User: The target is a UTRA domain-containing protein from Gammaproteobacteria, possibly a single domain of it: MLRTRVGAPAKAAAALGLAEGDEVIKLRRLRLLNGSPVSLETTYIPPRFLPEPAELEHSLYALWQSRGIVPEDKHFLLKAVSCSDEVAELLNVPCGAPLLHIIQTSRNAQGEALEFSDILCRSDVYEFEVNG
The starting binder is a nanobody: QVQLVESGGGLVQAGGSLRLSCAASGFTSDKLLMHWYRQAPGKEREWVAAIVTIFGDLHYADSVKGRFTISRDNAKNTVYLQMNSLKPEDTAVYYCNVDEMRRGGPRLSYWGQGTQVTVSA

In silico complex, binder last:
């Protein structure tokens, strides 16, 4: 997982209750299923919830659980999007291929935003099931 | 020329450890999916572990989680598989595989010749 410190882009800043350009931790991951790419994830986290870079040997949520940080309220926005050239290269799909675009925001019990996640999923492999 | 050179196979007793190496050279991209696969006699080749070079993501088959560790030495462009707590069921030929990500085309896939791992009871 690639980890960097960056200025928060406008959408992440709004979701996190920060100003655009405020410092956040950016995580990038390419997830595989049986060796094949299935999703590209970009997550922005306020530095107070991930202060040390060496601590992501395990999942983010496992680390948060060990520190008493609990994502209790999750919000999802789901869209269909066309795959860009860069994303097509990473996901091994044709440029313009349909993707599931999931935007996730998680909050703790105090209402503090913990993460803003932008997830691009191969639509031929990934299903999102919702019961009504 | 793309080359994959595997080493580190051998005979080991159950509970023992081996470290496999795959030296990768000749790639034109730094966007690589580097894999270990294995094939036991009479069985189909199965995926074991992977590293995504540009993001450093590590992935494992369920059968090896907690026992095997994949790692990479970026300076030497070498991928390792540390195999601990080996079982007779891990006996197989282990293959290094590298997929090179490419814009606008099918990814290119390269295979090593394999290295034998034999785990005795």
């Amino acid at each position: 997982m690639l980890r960097t410190r960056v200025g928060a882009p406008a959408k992440a800043a709004a979701a996190l209750g920060l100003a655009e350009g405020d410092e956040v931790i950016k995580l990038r991951r390419l997830r595989l299923l049986n060796g094949s790419p299935v999703s590209l994830e970009t997550t922005y986290i306020p530095p107070r919830f991930l202060p040390e870079p060496a601590e992501l040997e395990h999942s983010l949520y496992a680390l948060w659980q060990s520190r008493g940080i609990v994502p209790e309220d999750k919000h999802f926005l789901l869209k269909a999007v066309s795959c860009s050239d860069e994303v097509a290269e990473l996901l091994n799909v044709p440029c313009g291929a349909p993707l599931l675009h999931i935007i996730q925001t998680s909050r703790n019990a105090q209402g503090e935003a913990l993460e803003f996640s932008d997830i691009l999923c191969r639509s031929d492999v990934y299903e999102f099931e919702v019961n009504g | 020329q793309v080359q994959l050179v595997e080493s580190g196979g051998g005979l080991v007793q159950a509970g023992g450890s081996l470290r496999l190496s795959c030296a990768a050279s000749g790639f034109t991209s730094d966007k690589l999916l580097m894999h270990w696969y294995r094939q036991a006699p009479g069985k189909e080749r199965e995926w074991v572990a992977a590293i995504v070079t540009i993001f450093g993501d590590l992935h494992y088959a369920d059968s090896v989680k907690g026992r095997f560790t994949i790692s990479r030495d970026n300076a030497k462009n070498t991928v390792y598989l540390q195999m601990n707590s080996l079982k007779p069921e891990d006996t197989a030929v282990y293959y290094c595989n590298v997929d090179e990500m490419r814009r606008g085309g099918p990814r290119l896939s390269y295979w090593g010749q394999g290295t034998q791992v034999t785990v005795s009871a």
Where do they meet?

Expert: The site spans target strand residues Leu2, Arg28 to Leu32, Pro37 and Leu40, helical Glu89 and Leu90, and nearby loops. The nanobody's CDR2 lies against the strands and N-terminus, CDR1 reaches Leu32, Pro37 and Glu89, and CDR3 meets the helix and Asn92. Numbering is sequential along each chain, not by an antibody scheme. Every structure and effect on binding here is computed rather than measured.

User: What does R107H do?

Expert: It makes binding much less likely, by the model. Arg107 in CDR3 rests against target Asn92, whereas the histidine candidate has no reliable placement. The shorter, stiffer ring may fit poorly there, but no new contacts are available to confirm that.

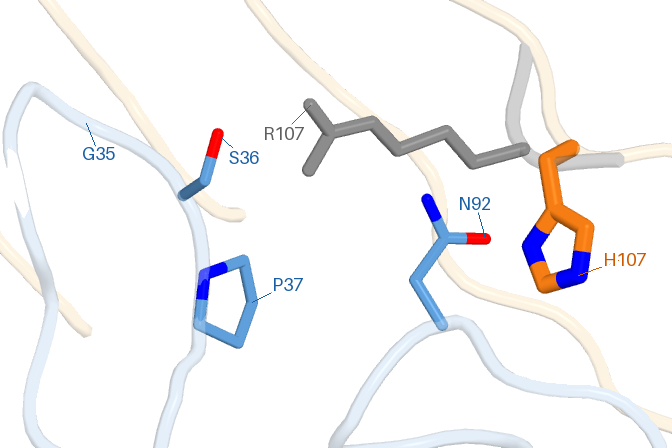
R107H overlaid on the earlier pose, with the old side chain gray, the new one orange and target residues, including Pro37 and Asn92, blue. Throughout, dashed lines are the polar contacts of just the one model drawn; the description keeps to bonds found in a majority of the models.

User: And I54L+H59I?

Expert: This candidate is also far less likely to bind, by the model. In CDR2, Ile54 grazes target Leu2 and Leu90, and His59 leans on target Leu32. With both replaced, the binding position becomes uncertain, and neither edit can be singled out.

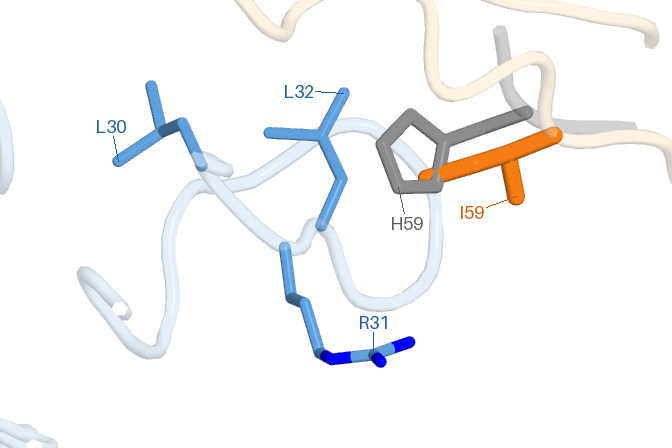
H59I overlaid on the earlier pose, beside target Leu30, Arg31 and Leu32.

User: How does L33I+L108K fare?

Expert: The model finds it more likely to bind, so it becomes the incumbent, the design that further edits build on. Ile33 in CDR1 covers target Leu32 and Pro37, as leucine does, while CDR3 position 108 has no lasting contact either way. Isoleucine's branching may suit that hydrophobic patch, or lysine may suit a position away from the target; the contacts don't settle which.

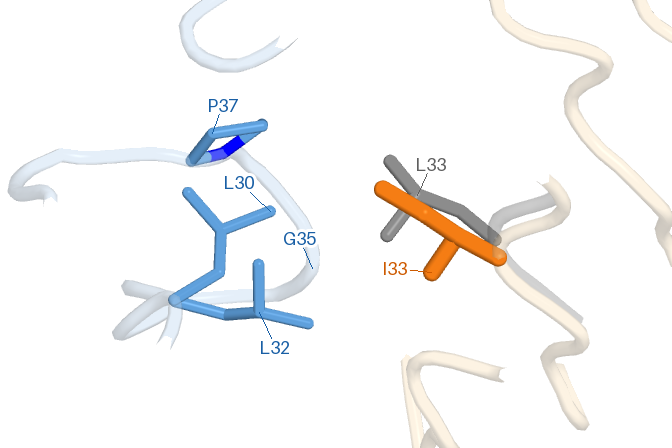
L33I among target Leu30, Leu32, Gly35 and Pro37.

User: What about H59F?

Expert: Predicted binding is much less likely. In the incumbent, His59 both touches target Leu32 and hydrogen-bonds to the backbone of target Leu30. Phenylalanine lies against target Arg31 and Leu32 but has no ring nitrogen to make that bond. The extra packing, including binder Lys31 against target Glu89, apparently cannot make up for it.

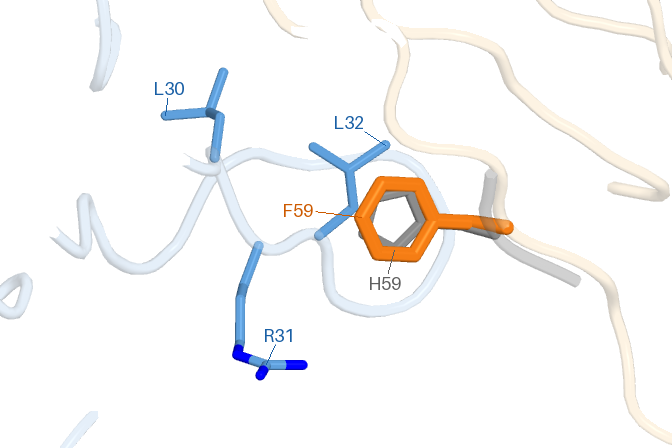
H59F beside target Leu30, Arg31 and Leu32.

User: What happens with V52E+R102K?

Expert: The pair is less likely to bind, by the model. Binder Val52 nestles against target Leu30 and Leu32, whereas glutamate only brushes Leu30. Position 102 skims target Glu89 with either residue. Binder Phe55 gains contact with target Met1, but Ile33 loses target Leu32 and His59 loses its backbone bond. A charge beside two leucines is the probable cost, though it isn't isolated.

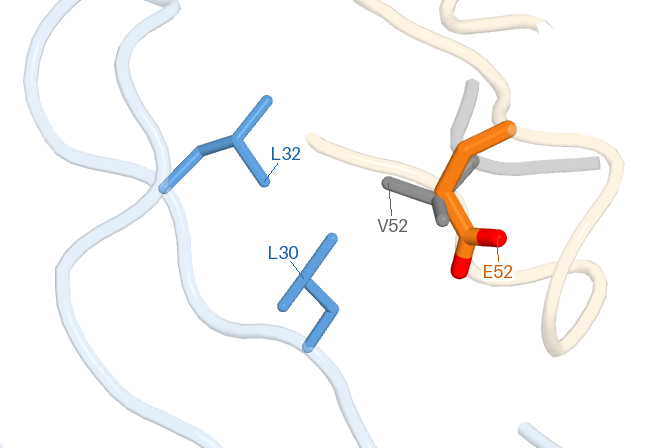
V52E next to target Leu30 and Leu32.

User: And G56L+D57N?

Expert: The model rates this far less likely to bind. The incumbent's Asp57 hydrogen-bonds to the backbones of target Met1 and Leu30 and lies against Arg29, while its Gly56 grazes Met1. In the candidate the nanobody shifts: Leu56 has no stable partner, and Asn57 meets target Tyr126 and Glu127, bonding to the latter's backbone. Binder Val52 and Met101 lose target Leu32 and Leu90, respectively. Either added bulk or lost charge could unseat the loop.

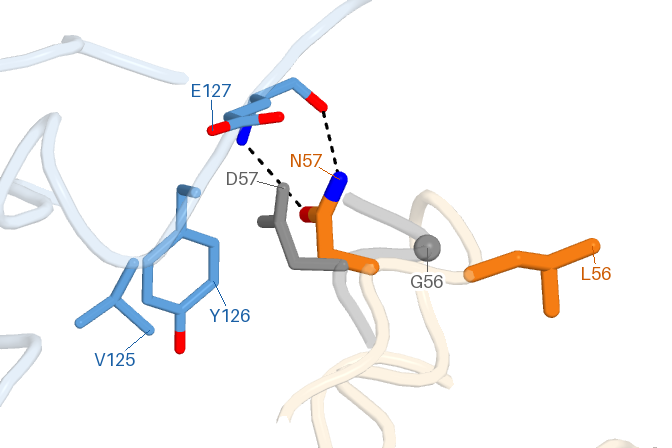
G56L+D57N near target Val125, Tyr126 and Glu127, with the old binder overlaid on the new pose.

User: What comes of V52I+F55N?

Expert: Binding becomes much less likely, by the model, and no dependable pose emerges. Binder Phe55 ordinarily contacts target Leu2, Arg28, Arg29, Leu30, Leu40 and Leu90, while its backbone bonds to those of Met1 and Leu2. Small, polar asparagine would presumably fill that space poorly. Isoleucine at 52 might also crowd target Leu30 and Leu32, so either edit could contribute.

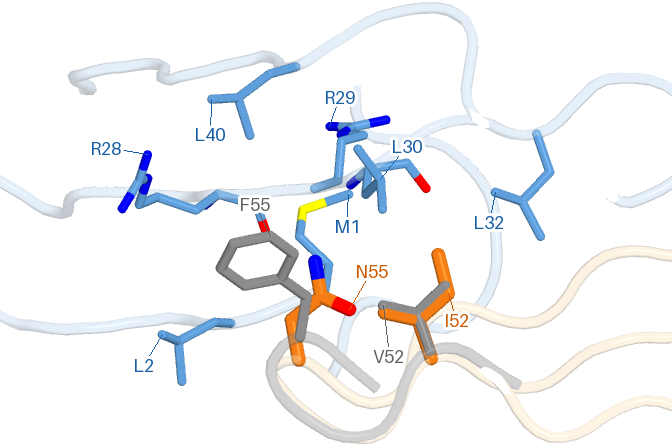
V52I+F55N overlaid on the earlier pose, amid target Leu2, Arg28, Leu30, Leu32 and Leu40.

User: How about D57G+R102F?

Expert: By the model, it is far less likely to bind. Glycine has no side chain to reproduce Asp57's bonds to the target backbone, and phenylalanine replaces an arginine in faint contact with target Glu89. The candidate cannot be placed with confidence. Losing aspartate seems the larger change, but that is an inference.

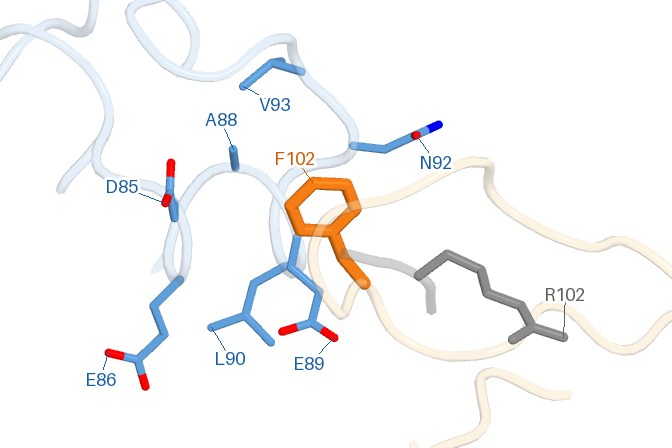
R102F overlaid on the earlier pose, near target Asp85, Glu86, Glu89 and Leu90.

User: And G56S+D57S?

Expert: This one is less likely to bind in the prediction. Ser56 grazes target Met1 just as glycine does, and Ser57 manages no more, giving up aspartate's hydrogen bonds and its contact with target Arg29. Binder Ile33 and Val52 both lose target Leu32. Serine is polar, but perhaps too short to bridge the two backbone sites.

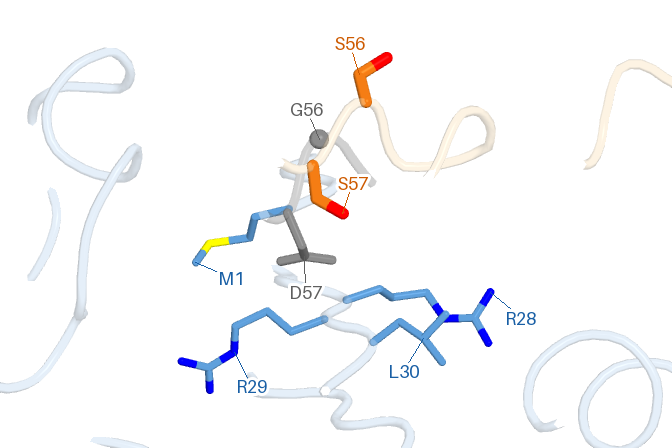
G56S+D57S beside target Met1, Arg28, Arg29 and Leu30.

User: What does M101Y do?

Expert: It lowers the modelled likelihood of binding. The incumbent's Met101, in CDR3, rests on target Leu90; tyrosine rests on Glu89 instead. A flexible, nonpolar chain plausibly fits against the leucine better than a rigid ring with a polar tip.

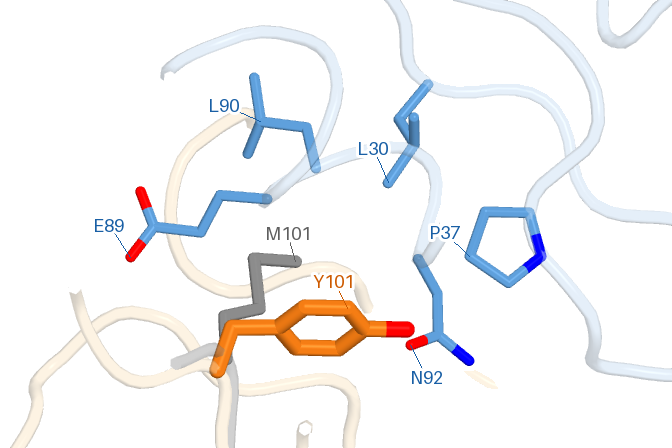
M101Y with target Pro37, Glu89, Leu90 and Asn92.

User: What about D57Y+R107L?

Expert: The model makes it much less likely to bind. Tyrosine replaces the aspartate that bonds to target Met1 and Leu30. Leucine replaces Arg107, which in this incumbent touches target Pro37 and Asn92 and hydrogen-bonds to the Leu90 backbone. No trustworthy pose results, possibly because polar anchors go from both loops at once.

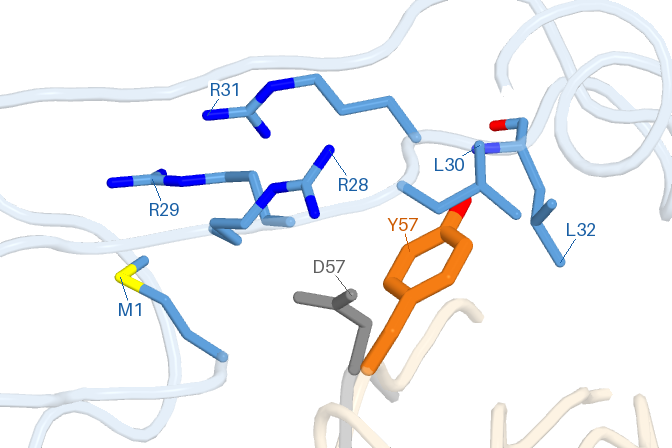
D57Y overlaid on the earlier pose, near target Met1, Arg29 and Leu30.

User: And R107T?

Expert: This candidate is more likely to bind, by the model, and takes over as incumbent. Thr107 gives up arginine's contacts with target Pro37 and Leu90 and concentrates on Asn92, touching it and adding hydrogen bonds, including one through the backbone. Since histidine fares badly here, being shorter and polar seems insufficient; threonine's particular shape and hydroxyl probably suit Asn92.

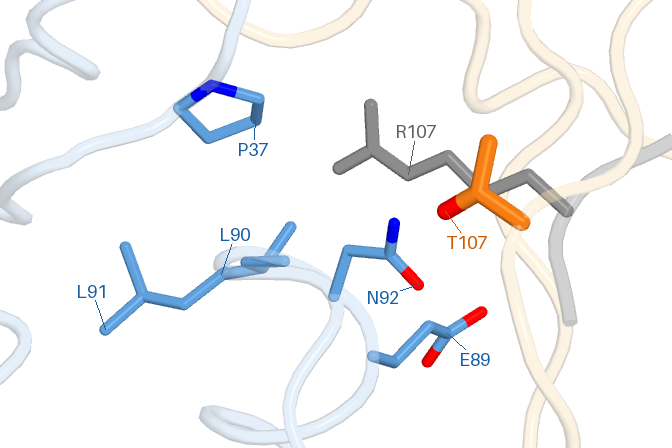
R107T beside target Pro37, Leu90, Leu91 and Asn92.

User: How does V52A fare?

Expert: Binding is far less likely, according to the model. Valine spans target Leu30 and Leu32, whereas alanine scarcely reaches Leu30. Binder Phe55 also loses target Leu90, although it gains Met1 and binder Asp57 gains packing against Leu30. Removing two methyl groups probably leaves a hollow in the hydrophobic centre.

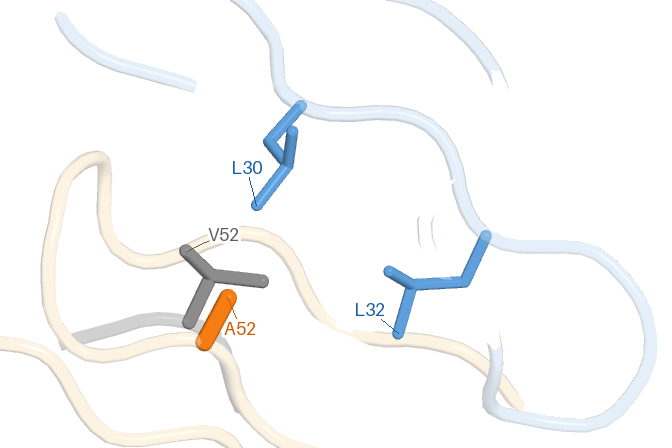
V52A next to target Leu30 and Leu32.

User: What happens with L58H?

Expert: The predicted chance of binding falls sharply. Neither leucine nor histidine at this CDR2 position keeps in contact with the target, yet the nanobody changes position. Direct contacts don't explain the result; Leu58 may support the loop carrying its neighbours Asp57 and His59.

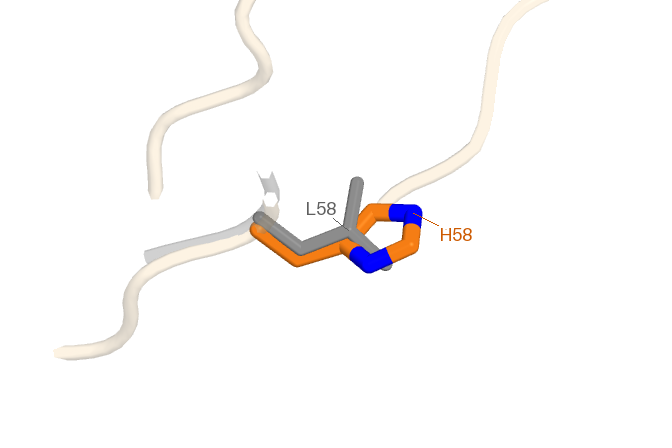
L58H with the old binder overlaid on the new pose and no target residue close enough to draw.

User: And G104R?

Expert: It is about as likely to bind as the incumbent, by the model, and is not kept. Neither glycine nor arginine at this CDR3 position engages the target consistently, so the added side chain may simply face solvent.

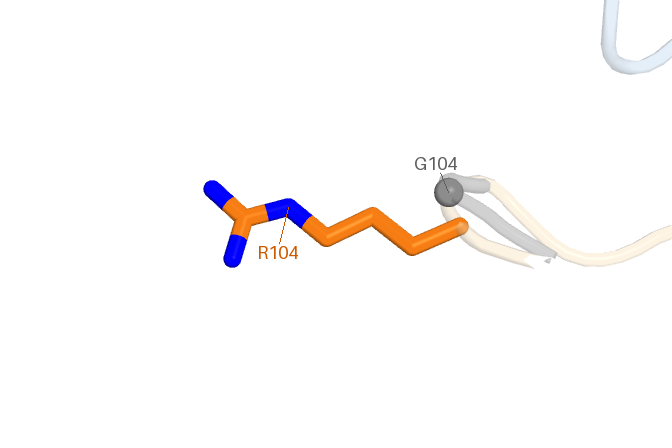
G104R, with no target residue near enough to show.

User: What comes of I33S+L58F?

Expert: The model judges it much less likely to bind and finds no convincing placement. Serine removes the hydrophobic bulk that Ile33 sets against target Leu32 and Pro37. Phenylalanine at 58, where leucine has no lasting target contact, might separately disturb CDR2. Their shares cannot be told apart.

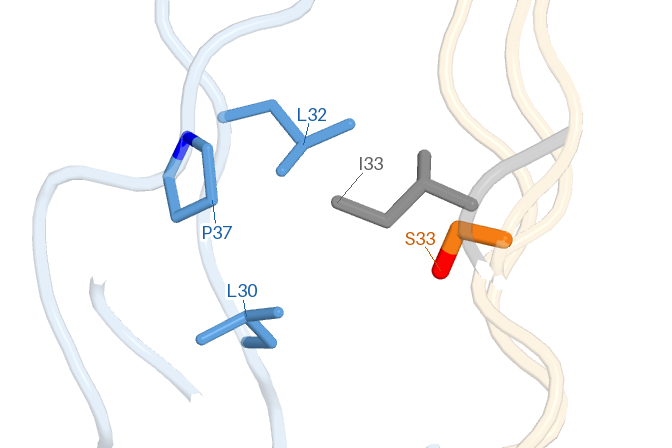
I33S overlaid on the earlier pose, near target Leu30, Leu32 and Pro37.

User: How about D57S+L58T?

Expert: It is far less likely to bind, by the model, and its pose is unresolved. Serine replaces the aspartate that bonds to target Met1 and Leu30, while threonine alters its non-contacting neighbour. The drop exceeds that for G56S+D57S, consistent with a supporting role for Leu58, although the two candidates come from different incumbents.

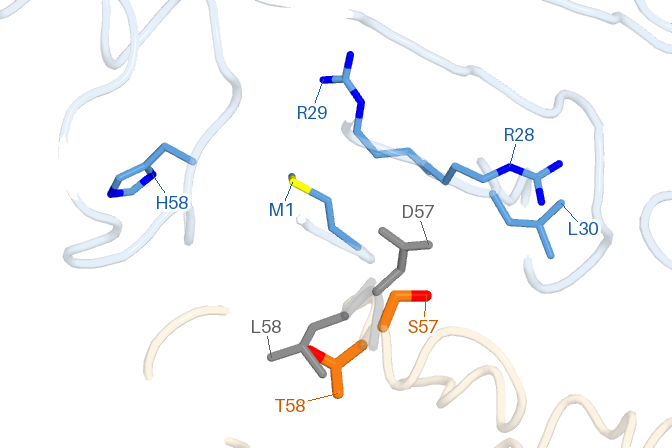
D57S+L58T with the target's Met1, Arg29, Leu30 and His58.

User: Which design comes out best, and what does this target want?

Expert: The best carries L33I+R107T+L108K: QVQLVESGGGLVQAGGSLRLSCAASGFTSDKLIMHWYRQAPGKEREWVAAIVTIFGDLHYADSVKGRFTISRDNAKNTVYLQMNSLKPEDTAVYYCNVDEMRRGGPTKSYWGQGTQVTVSA
By the model it is far more likely to bind than the starting nanobody, with moderate confidence in its predicted interface.

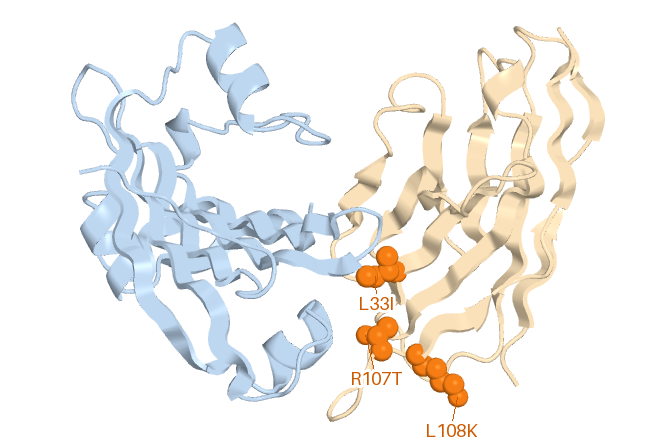
The whole final complex, with the target pale blue, the binder pale orange and the side chains changed by L33I+R107T+L108K as orange spheres.

The predictions favor closely fitted hydrophobic side chains over the target's leucine-rich surface: binder Ile33 on Leu32 and Pro37, Val52 on Leu30 and Leu32, the Phe55 ring among Leu2, Leu30, Leu40 and Leu90, and Met101 on Leu90. Single edits support the choices at 52 and 101, while the evidence at 33 and 55 comes from pairs.

Around that core, they favor precise hydrogen bonding, with binder Asp57 and His59 reaching the target backbone and Thr107 engaging target Asn92. In the final model, binder Lys31 and Arg103 also form salt bridges with target Glu89, and binder His35 and Trp47 rest on the target loop around Gly35, though no edit tests these.

They disfavor shrinking or charging binder position 52, replacing Asp57, and placing phenylalanine at 59, tyrosine at 101 or histidine at 107. Small polar residues at 33 and 55 look risky too. They also favor keeping Leu58, which shows that a residue without a steady target contact is not necessarily free to change.